A histidine that normally anchors the heme iron lay within the site on this target, a myoglobin from cartilaginous fish (Chondrichthyes). The binder was an 86-residue helical minibinder. All structures and binding outcomes here came from a structure prediction model, and none was measured experimentally.

Target sequence: MVDWEKVNSVWSAVESDLTAIGQNILLRLFEQYPESQNHFPKFKNKSLGELKDTADIKAQADTVLSALGNIVKKKGSHSQPVKALAATHITTHKIPPHYFTKITTIAVDVLSEMYPSEMNAQVQAAFSGAFKIICSDIEKEYKAANFQG

Starting binder: SKLERRSRRLKKRYREYVREMRARIRSGEASRQERIDFRKAKRLYRERRRVERALERSDDPDSPETKANESRLNDLDVELYALMGW

Predicted structure:
Amino acid sequence: MVDWEKVNSVWSAVESDLTAIGQNILLRLFEQYPESQNHFPKFKNKSLGELKDTADIKAQADTVLSALGNIVKKKGSHSQPVKALAATHITTHKIPPHYFTKITTIAVDVLSEMYPSEMNAQVQAAFSGAFKIICSDIEKEYKAANFQG
Amino acid sequence: SKLERRSRRLKKRYREYVREMRARIRSGEASRQERIDFRKAKRLYRERRRVERALERSDDPDSPETKANESRLNDLDVELYALMGW
Repeated sequence: MVDWEKVNSVWSAVESDLTAIGQNILLRLFEQYPESQNHFPKFKNKSLGELKDTADIKAQADTVLSALGNIVKKKGSHSQPVKALAATHITTHKIPPHYFTKITTIAVDVLSEMYPSEMNAQVQAAFSGAFKIICSDIEKEYKAANFQG
Repeated sequence: SKLERRSRRLKKRYREYVREMRARIRSGEASRQERIDFRKAKRLYRERRRVERALERSDDPDSPETKANESRLNDLDVELYALMGW
């Protein structure tokens, strides 16, 4: 059973910092999985130093983290927005589904590093559980659409 | 308020997206799917403005109408952010 209330409580407490959180997540994604950077045309062929603190990376961070937060606010009743998100990523962005798991796993790490007081072991487990459900539901949409990336 | 800050962030992204898409359409660089997405994003944004105004008028944060509007706002914002770049 996912503790959605705990996840939402912590998310609300750090929500003013979403740009910084999202930038850290994206830069770490590109560092750990360099091929992932190729899925972002405006970031292709740029070093992490060139990307850091630019308007483009901040805008992407805001977009990613705002979408994720709005799914989290659904507290598991997220079928409709997850279907819409997956459809866009299948048809327009053409993103392999494994990147959702990579981003959300990195998100737990980044949140734990930036907010160690708020992100105790139980909160980390709650976030990981919530993200696992969200990613599993996204992957179901990919499977139904017969798309692997 | 949190609603005002949230909406300001989305509106800023939306204005940037509209500017970018109009330029891409004018130059012939926008794909068919991107043009379809753009029309859909404009329709969803109009609905979002109506939902936002309904939330601003709300006197009771616990009413079924307010909760339904909050839920719809969350759905709309996920889809809008997905269309606008993720």

The binder's third helix made most of the starting contacts, and its terminal W86 reached that histidine, target H89. Each variant was made from the parent sequence, meaning the best design up to that point.

K2->E reversed the charge of a first-helix lysine that hydrogen-bonded to target S12. The ranking hardly moved, and the substitution was not kept. E2 sat near the like-charged target E15, while binder R13 gained a hydrogen bond to target T63, so small effects may have cancelled.

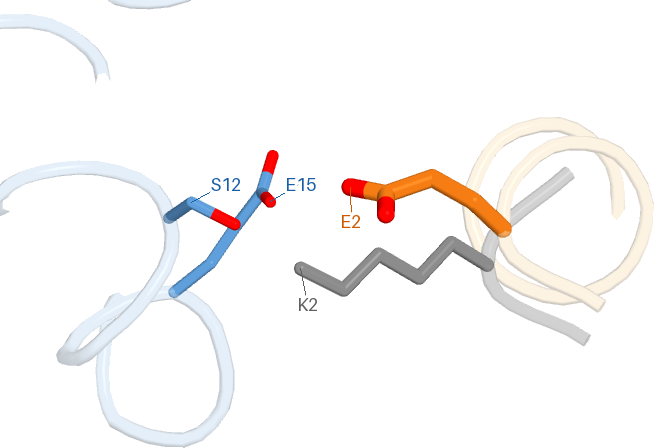
K2->E, with the old side chain in gray, the new one in orange, and target S12 and E15 in blue. These views use one predicted model apiece and draw its polar contacts as dashes; some don't hold up in repeat predictions, and the text doesn't count them.

D77->L/G85->V changed a third-helix aspartate that grazed target N70 and a tail glycine whose backbone hydrogen-bonded to target Q60. This variant ranked lower and was dropped. V85 packed against target T63, L85 and H89, but binder S71 and D75 lost their bonds to target K74. That loss may have outweighed the new packing, though neither substitution was tested alone.

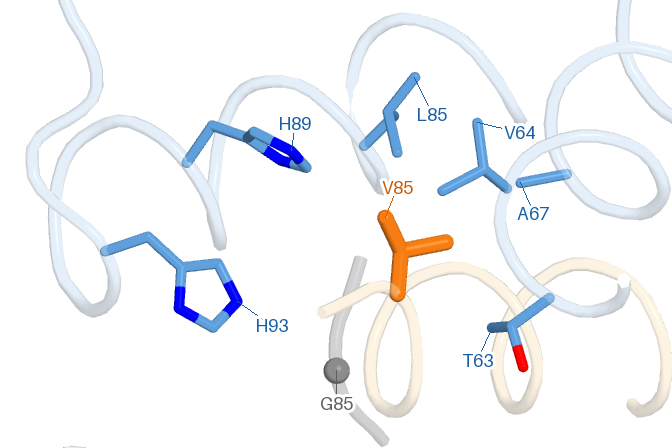
G85->V among target T63, L85, H89 and H93.

V78->Q replaced a third-helix valine nestled among target N70, I71, P81 and L85. Predicted binding weakened sharply, and the binder could no longer be placed with confidence. A longer, polar side chain probably fitted poorly in this largely hydrophobic patch.

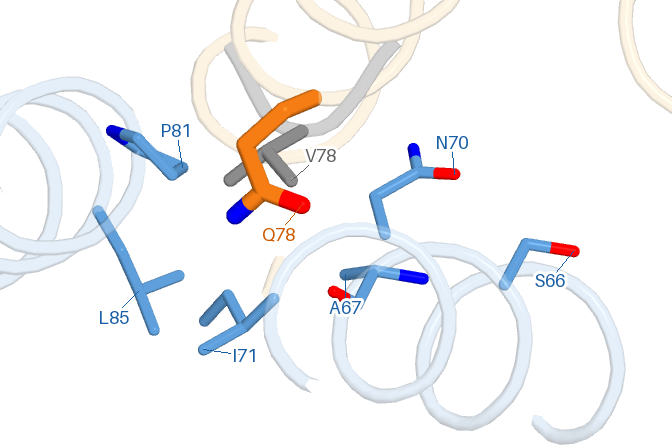
V78->Q with target N70, I71, P81 and L85.

In S71->K, lysine replaced the third-helix serine that hydrogen-bonded to target K74. The variant ranked far below the parent sequence and had no reliable binding geometry. It likely traded a hydrogen bond for crowding and repulsion between two lysines.

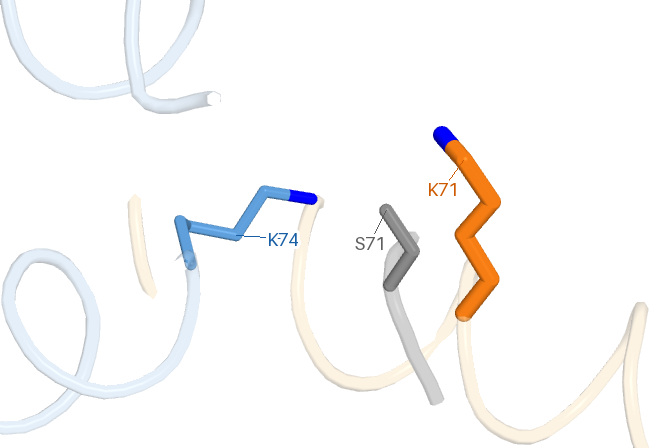
S71->K beside target K74.

R6->E altered a first-helix arginine that hydrogen-bonded to target N70 and lay near the positive target K73. The substitution was predicted to strengthen binding and entered the parent sequence. E6 formed a salt bridge with target K73, although it also approached the negative target E15. Relief of the repulsion from K73 was a plausible source of the gain.

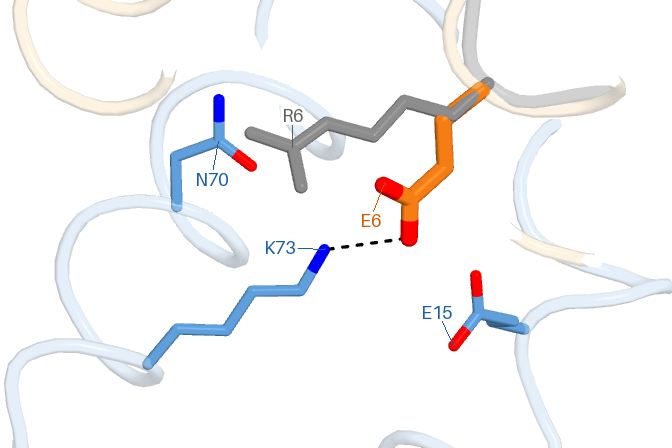
R6->E with target E15, N70 and K73.

D77->G removed the third-helix side chain that only brushed target N70. It ranked higher and was carried forward. G77 remained marginal to the interface, but binder D75 and V78 regained packing against target P81 and L85, respectively, which had lapsed with R6->E. The helix may have settled differently, since position 77's own contacts did not explain the result.

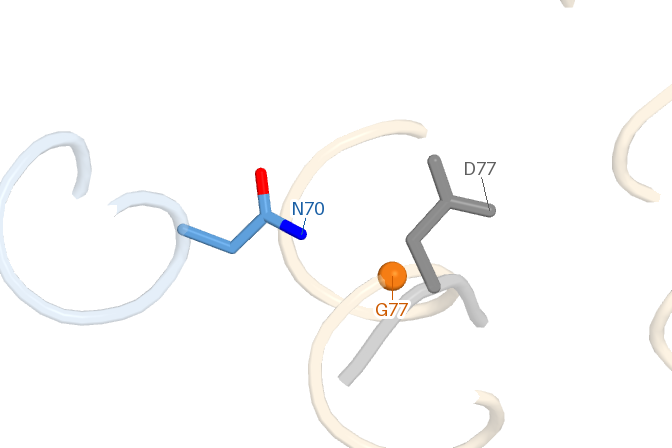
D77->G near target N70.

N74->L/W86->P changed a third-helix asparagine resting against target K73 and the terminal tryptophan, which by then touched target F40, V64, H89 and H93. The pair ranked higher, and both joined the parent sequence. L74 spread across target N70, K73 and K74, while P86 kept only target F40 and H93. Leucine may have suited the hydrocarbon stems of the two lysines, but the credit could not be divided between the substitutions.

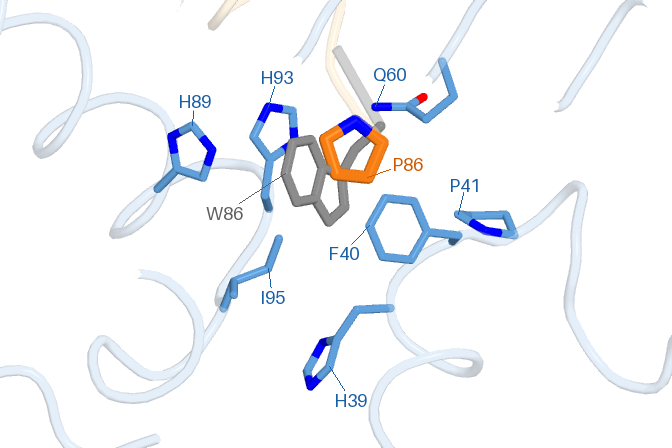
W86->P with target F40, H89, H93 and their neighbors.

S71->Q/D75->E lengthened both third-helix partners of target K74: the hydrogen-bonding serine and the salt-bridging aspartate, which also lay against target P81. The ranking fell steeply, and no dependable complex emerged. Because polarity and charge were preserved, side-chain length probably mattered at one or both positions.

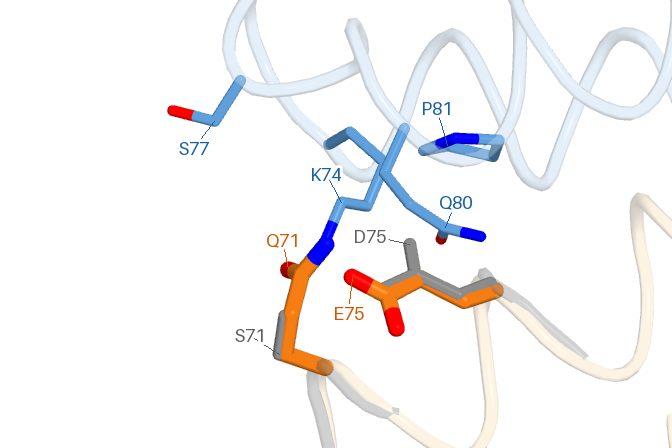
S71->Q/D75->E laid onto the parent sequence's pose, with target K74, S77, Q80 and P81.

D75->S put a small neutral side chain in place of the aspartate that paired with target K74 and touched target P81. It was predicted to weaken binding greatly, leaving the binder's placement uncertain. A hydroxyl presumably could not stand in for the carboxylate of the salt bridge.

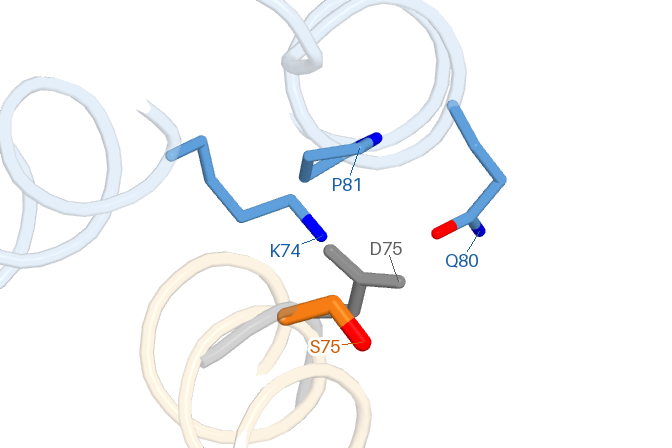
D75->S overlaid on the parent sequence's pose, near target K74, Q80 and P81.

R72->T/M84->Q involved two third-helix residues in glancing contact with target Q80 and T63, respectively. The variant ranked level with the parent sequence and was not adopted. T72 had no consistent contact, Q84 hydrogen-bonded to target T63, and binder A82 lost its packing against target T88. These exchanges seemed to bring no net benefit.

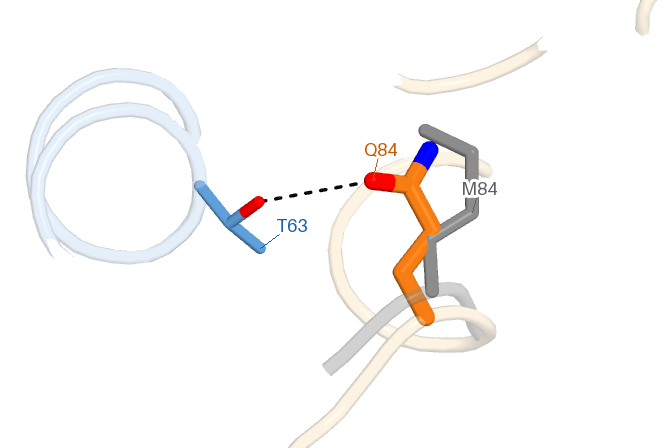
M84->Q beside target T63.

E20->K reversed a first-helix charge that formed a salt bridge with target K42. Predicted binding was essentially unchanged, and E20 stayed. K20 found no lasting partner on the target, which suggested that the bridge had contributed little.

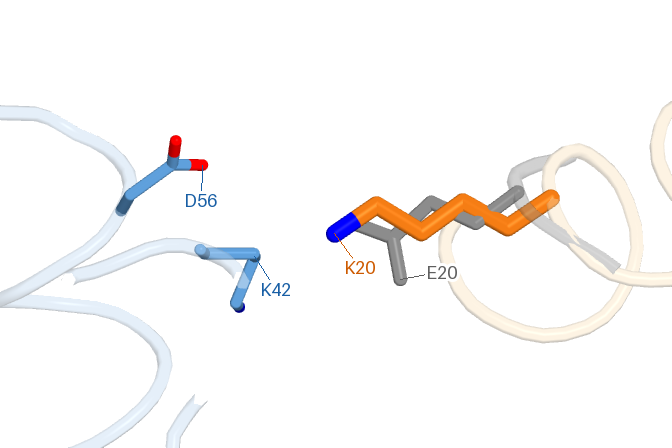
E20->K with target K42 and D56.

In the second helix, Q33->S shortened a side chain lying against target T92. This made no appreciable difference to the ranking, so the parent sequence stood. Serine kept the packing and added a hydrogen bond to the same threonine, and either polar residue apparently sufficed.

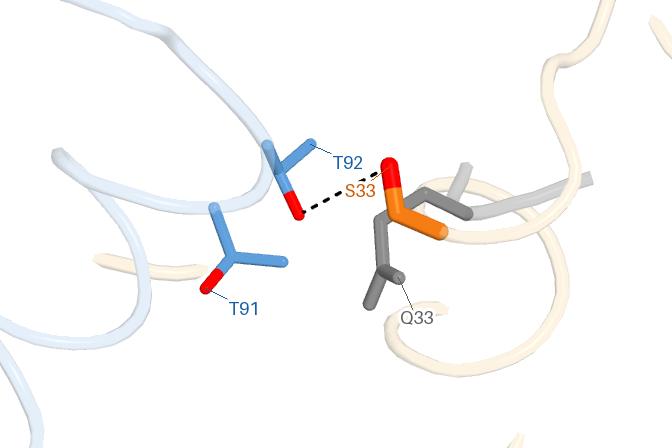
Q33->S next to target T91 and T92.

E6->K/E79->Q replaced two binder glutamates, one bridging to target K73 near target E15, the other resting on target A84 from the third helix. The variant ranked far lower, with no trustworthy pose. Restoring a positive charge beside target K73 was a likely cause, in keeping with R6->E, but a contribution from E79->Q could not be excluded.

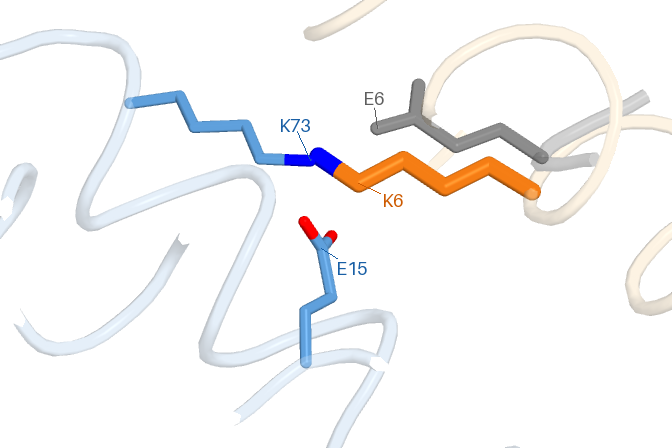
E6->K placed on the parent sequence's pose, with target E15 and K73.

R9->K exchanged a first-helix arginine that by then only skimmed target E15, L18, D62 and S66. The ranking held steady, and R9 was retained. K9 hydrogen-bonded to target S66, while binder E6 lost its salt bridge to target K73. Avoiding a positive charge at binder position 6 may therefore have mattered more than forming that bridge.

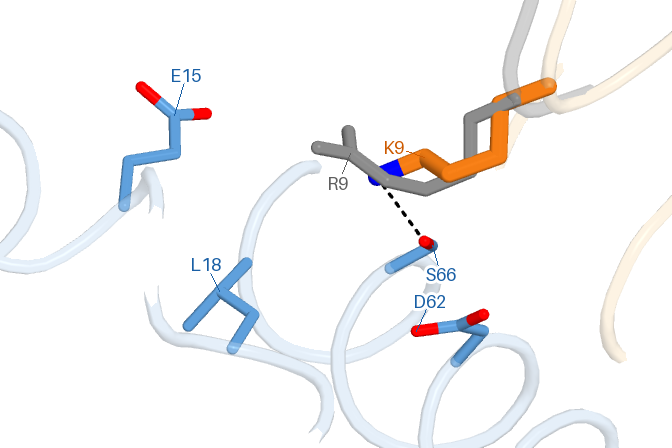
R9->K among target E15, L18, D62 and S66.

K2->R kept the charge of the lysine that hydrogen-bonded to target S12. It was predicted neither to strengthen nor to weaken binding noticeably and was set aside. R2 lacked that bond and lay near the like-charged target K73. As with K2->E, this end of the binder appeared to matter little.

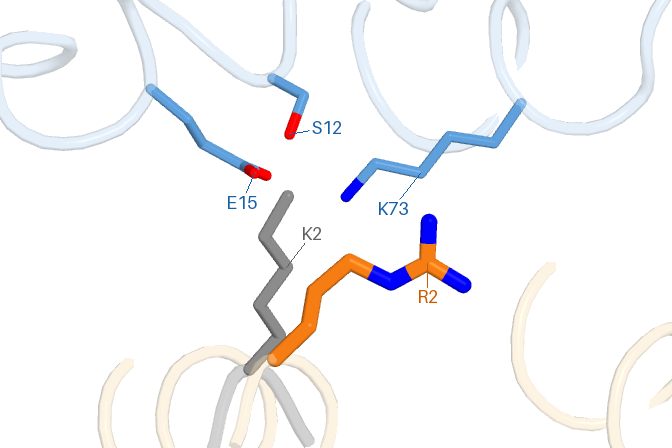
K2->R with target S12, E15 and K73.

E79->P introduced proline into the third helix, where glutamate had leaned on target A84. The variant ranked about the same and was not carried forward. P79 packed against target P81, binder E6 gave up its bridge to target K73, and binder E6 and R48 both hydrogen-bonded to target N70. The new contacts may have compensated for those lost.

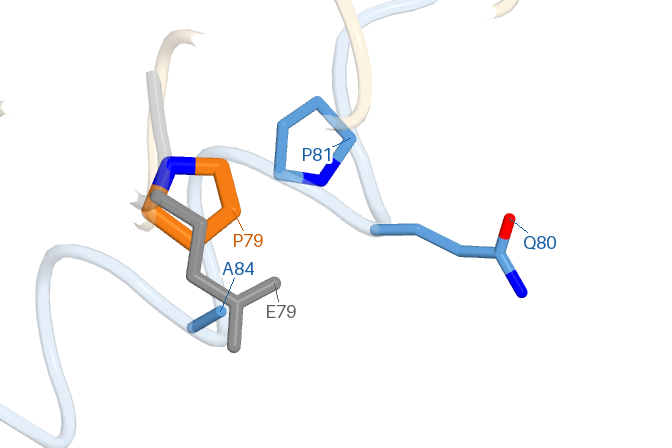
E79->P beside target Q80, P81 and A84.

D75->L set a hydrophobic side chain where aspartate had bridged to target K74 and met target P81. A large drop in rank followed, and the binder's position was unresolved. As with serine, the probable cause was loss of the negative charge facing target K74.

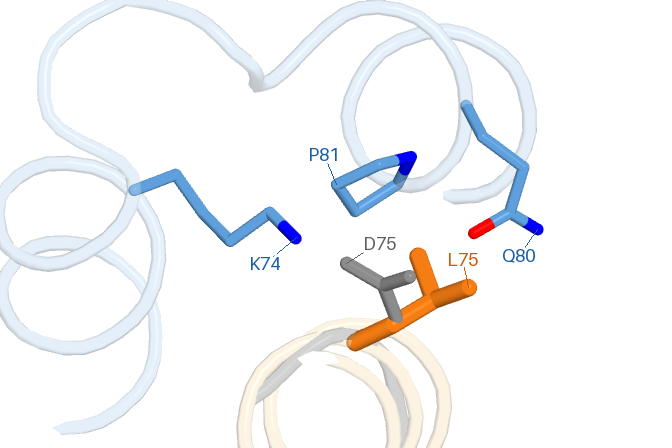
D75->L superimposed on the parent sequence's pose, with target K74, Q80 and P81.

L73->A/V78->A trimmed two third-helix residues, a leucine that scarcely reached target N70 and the valine seated among target N70, I71, P81 and L85. The pair was predicted to weaken binding and was discarded. A73 stayed peripheral, while A78 made only faint contact with the patch. Underfilling there was the likelier explanation, although the two substitutions were not separated.

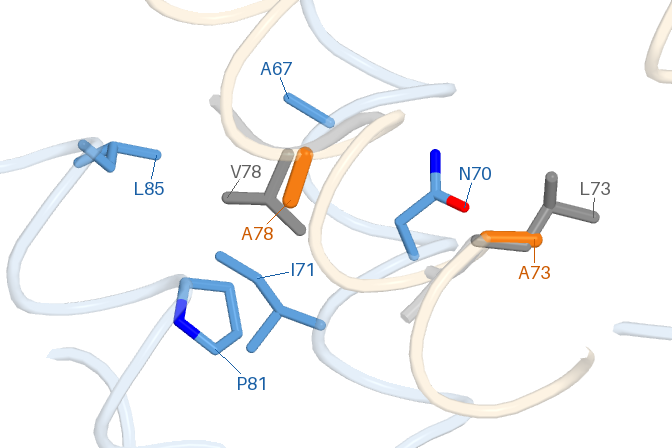
L73->A/V78->A with target A67, N70, I71, P81 and L85.

The best design overall carried R6->E/N74->L/D77->G/W86->P. It ranked far higher than the starting binder, and its interface was predicted with confidence.

Final binder: SKLERESRRLKKRYREYVREMRARIRSGEASRQERIDFRKAKRLYRERRRVERALERSDDPDSPETKANESRLLDLGVELYALMGP

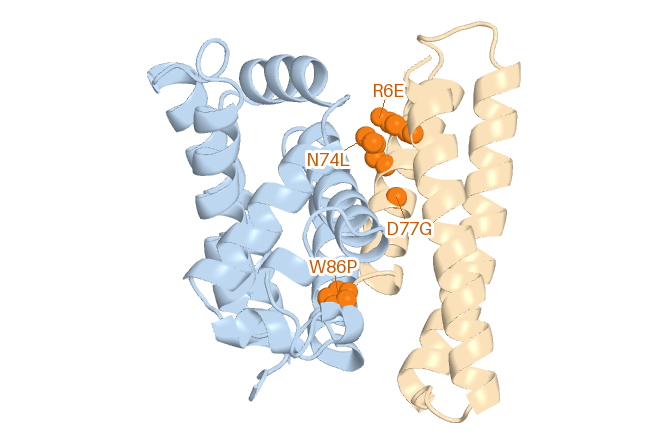
The whole final complex, with the target in pale blue, the binder in pale orange, and side chains that differ from the start as orange spheres.

The predictions favored an interface carried by the binder's third helix. Target K74 was best met by a small hydrogen-bonding serine at binder position 71 and an aspartate at 75, and the patch around target I71, P81 and L85 by a compact hydrophobic valine at binder position 78. Binder Y81 and A82 extended the packing across target T63, S66, A67, L85 and T88, but were never varied. Glutamate was preferred to a positive residue at binder position 6, near target K73, and glycine to aspartate at binder position 77. Binder L74 and P86 were favored as a pair.

Binder positions 2, 9, 20, 33, 72 and 84 tolerated the substitutions tried, as did 79 with proline, and new hydrogen bonds at these margins brought no clear gain. The predictions argued against lysine at binder position 71, lengthening 71 and 75 together, removing the charge at 75, and placing a long polar residue, or probably an undersized one, at 78.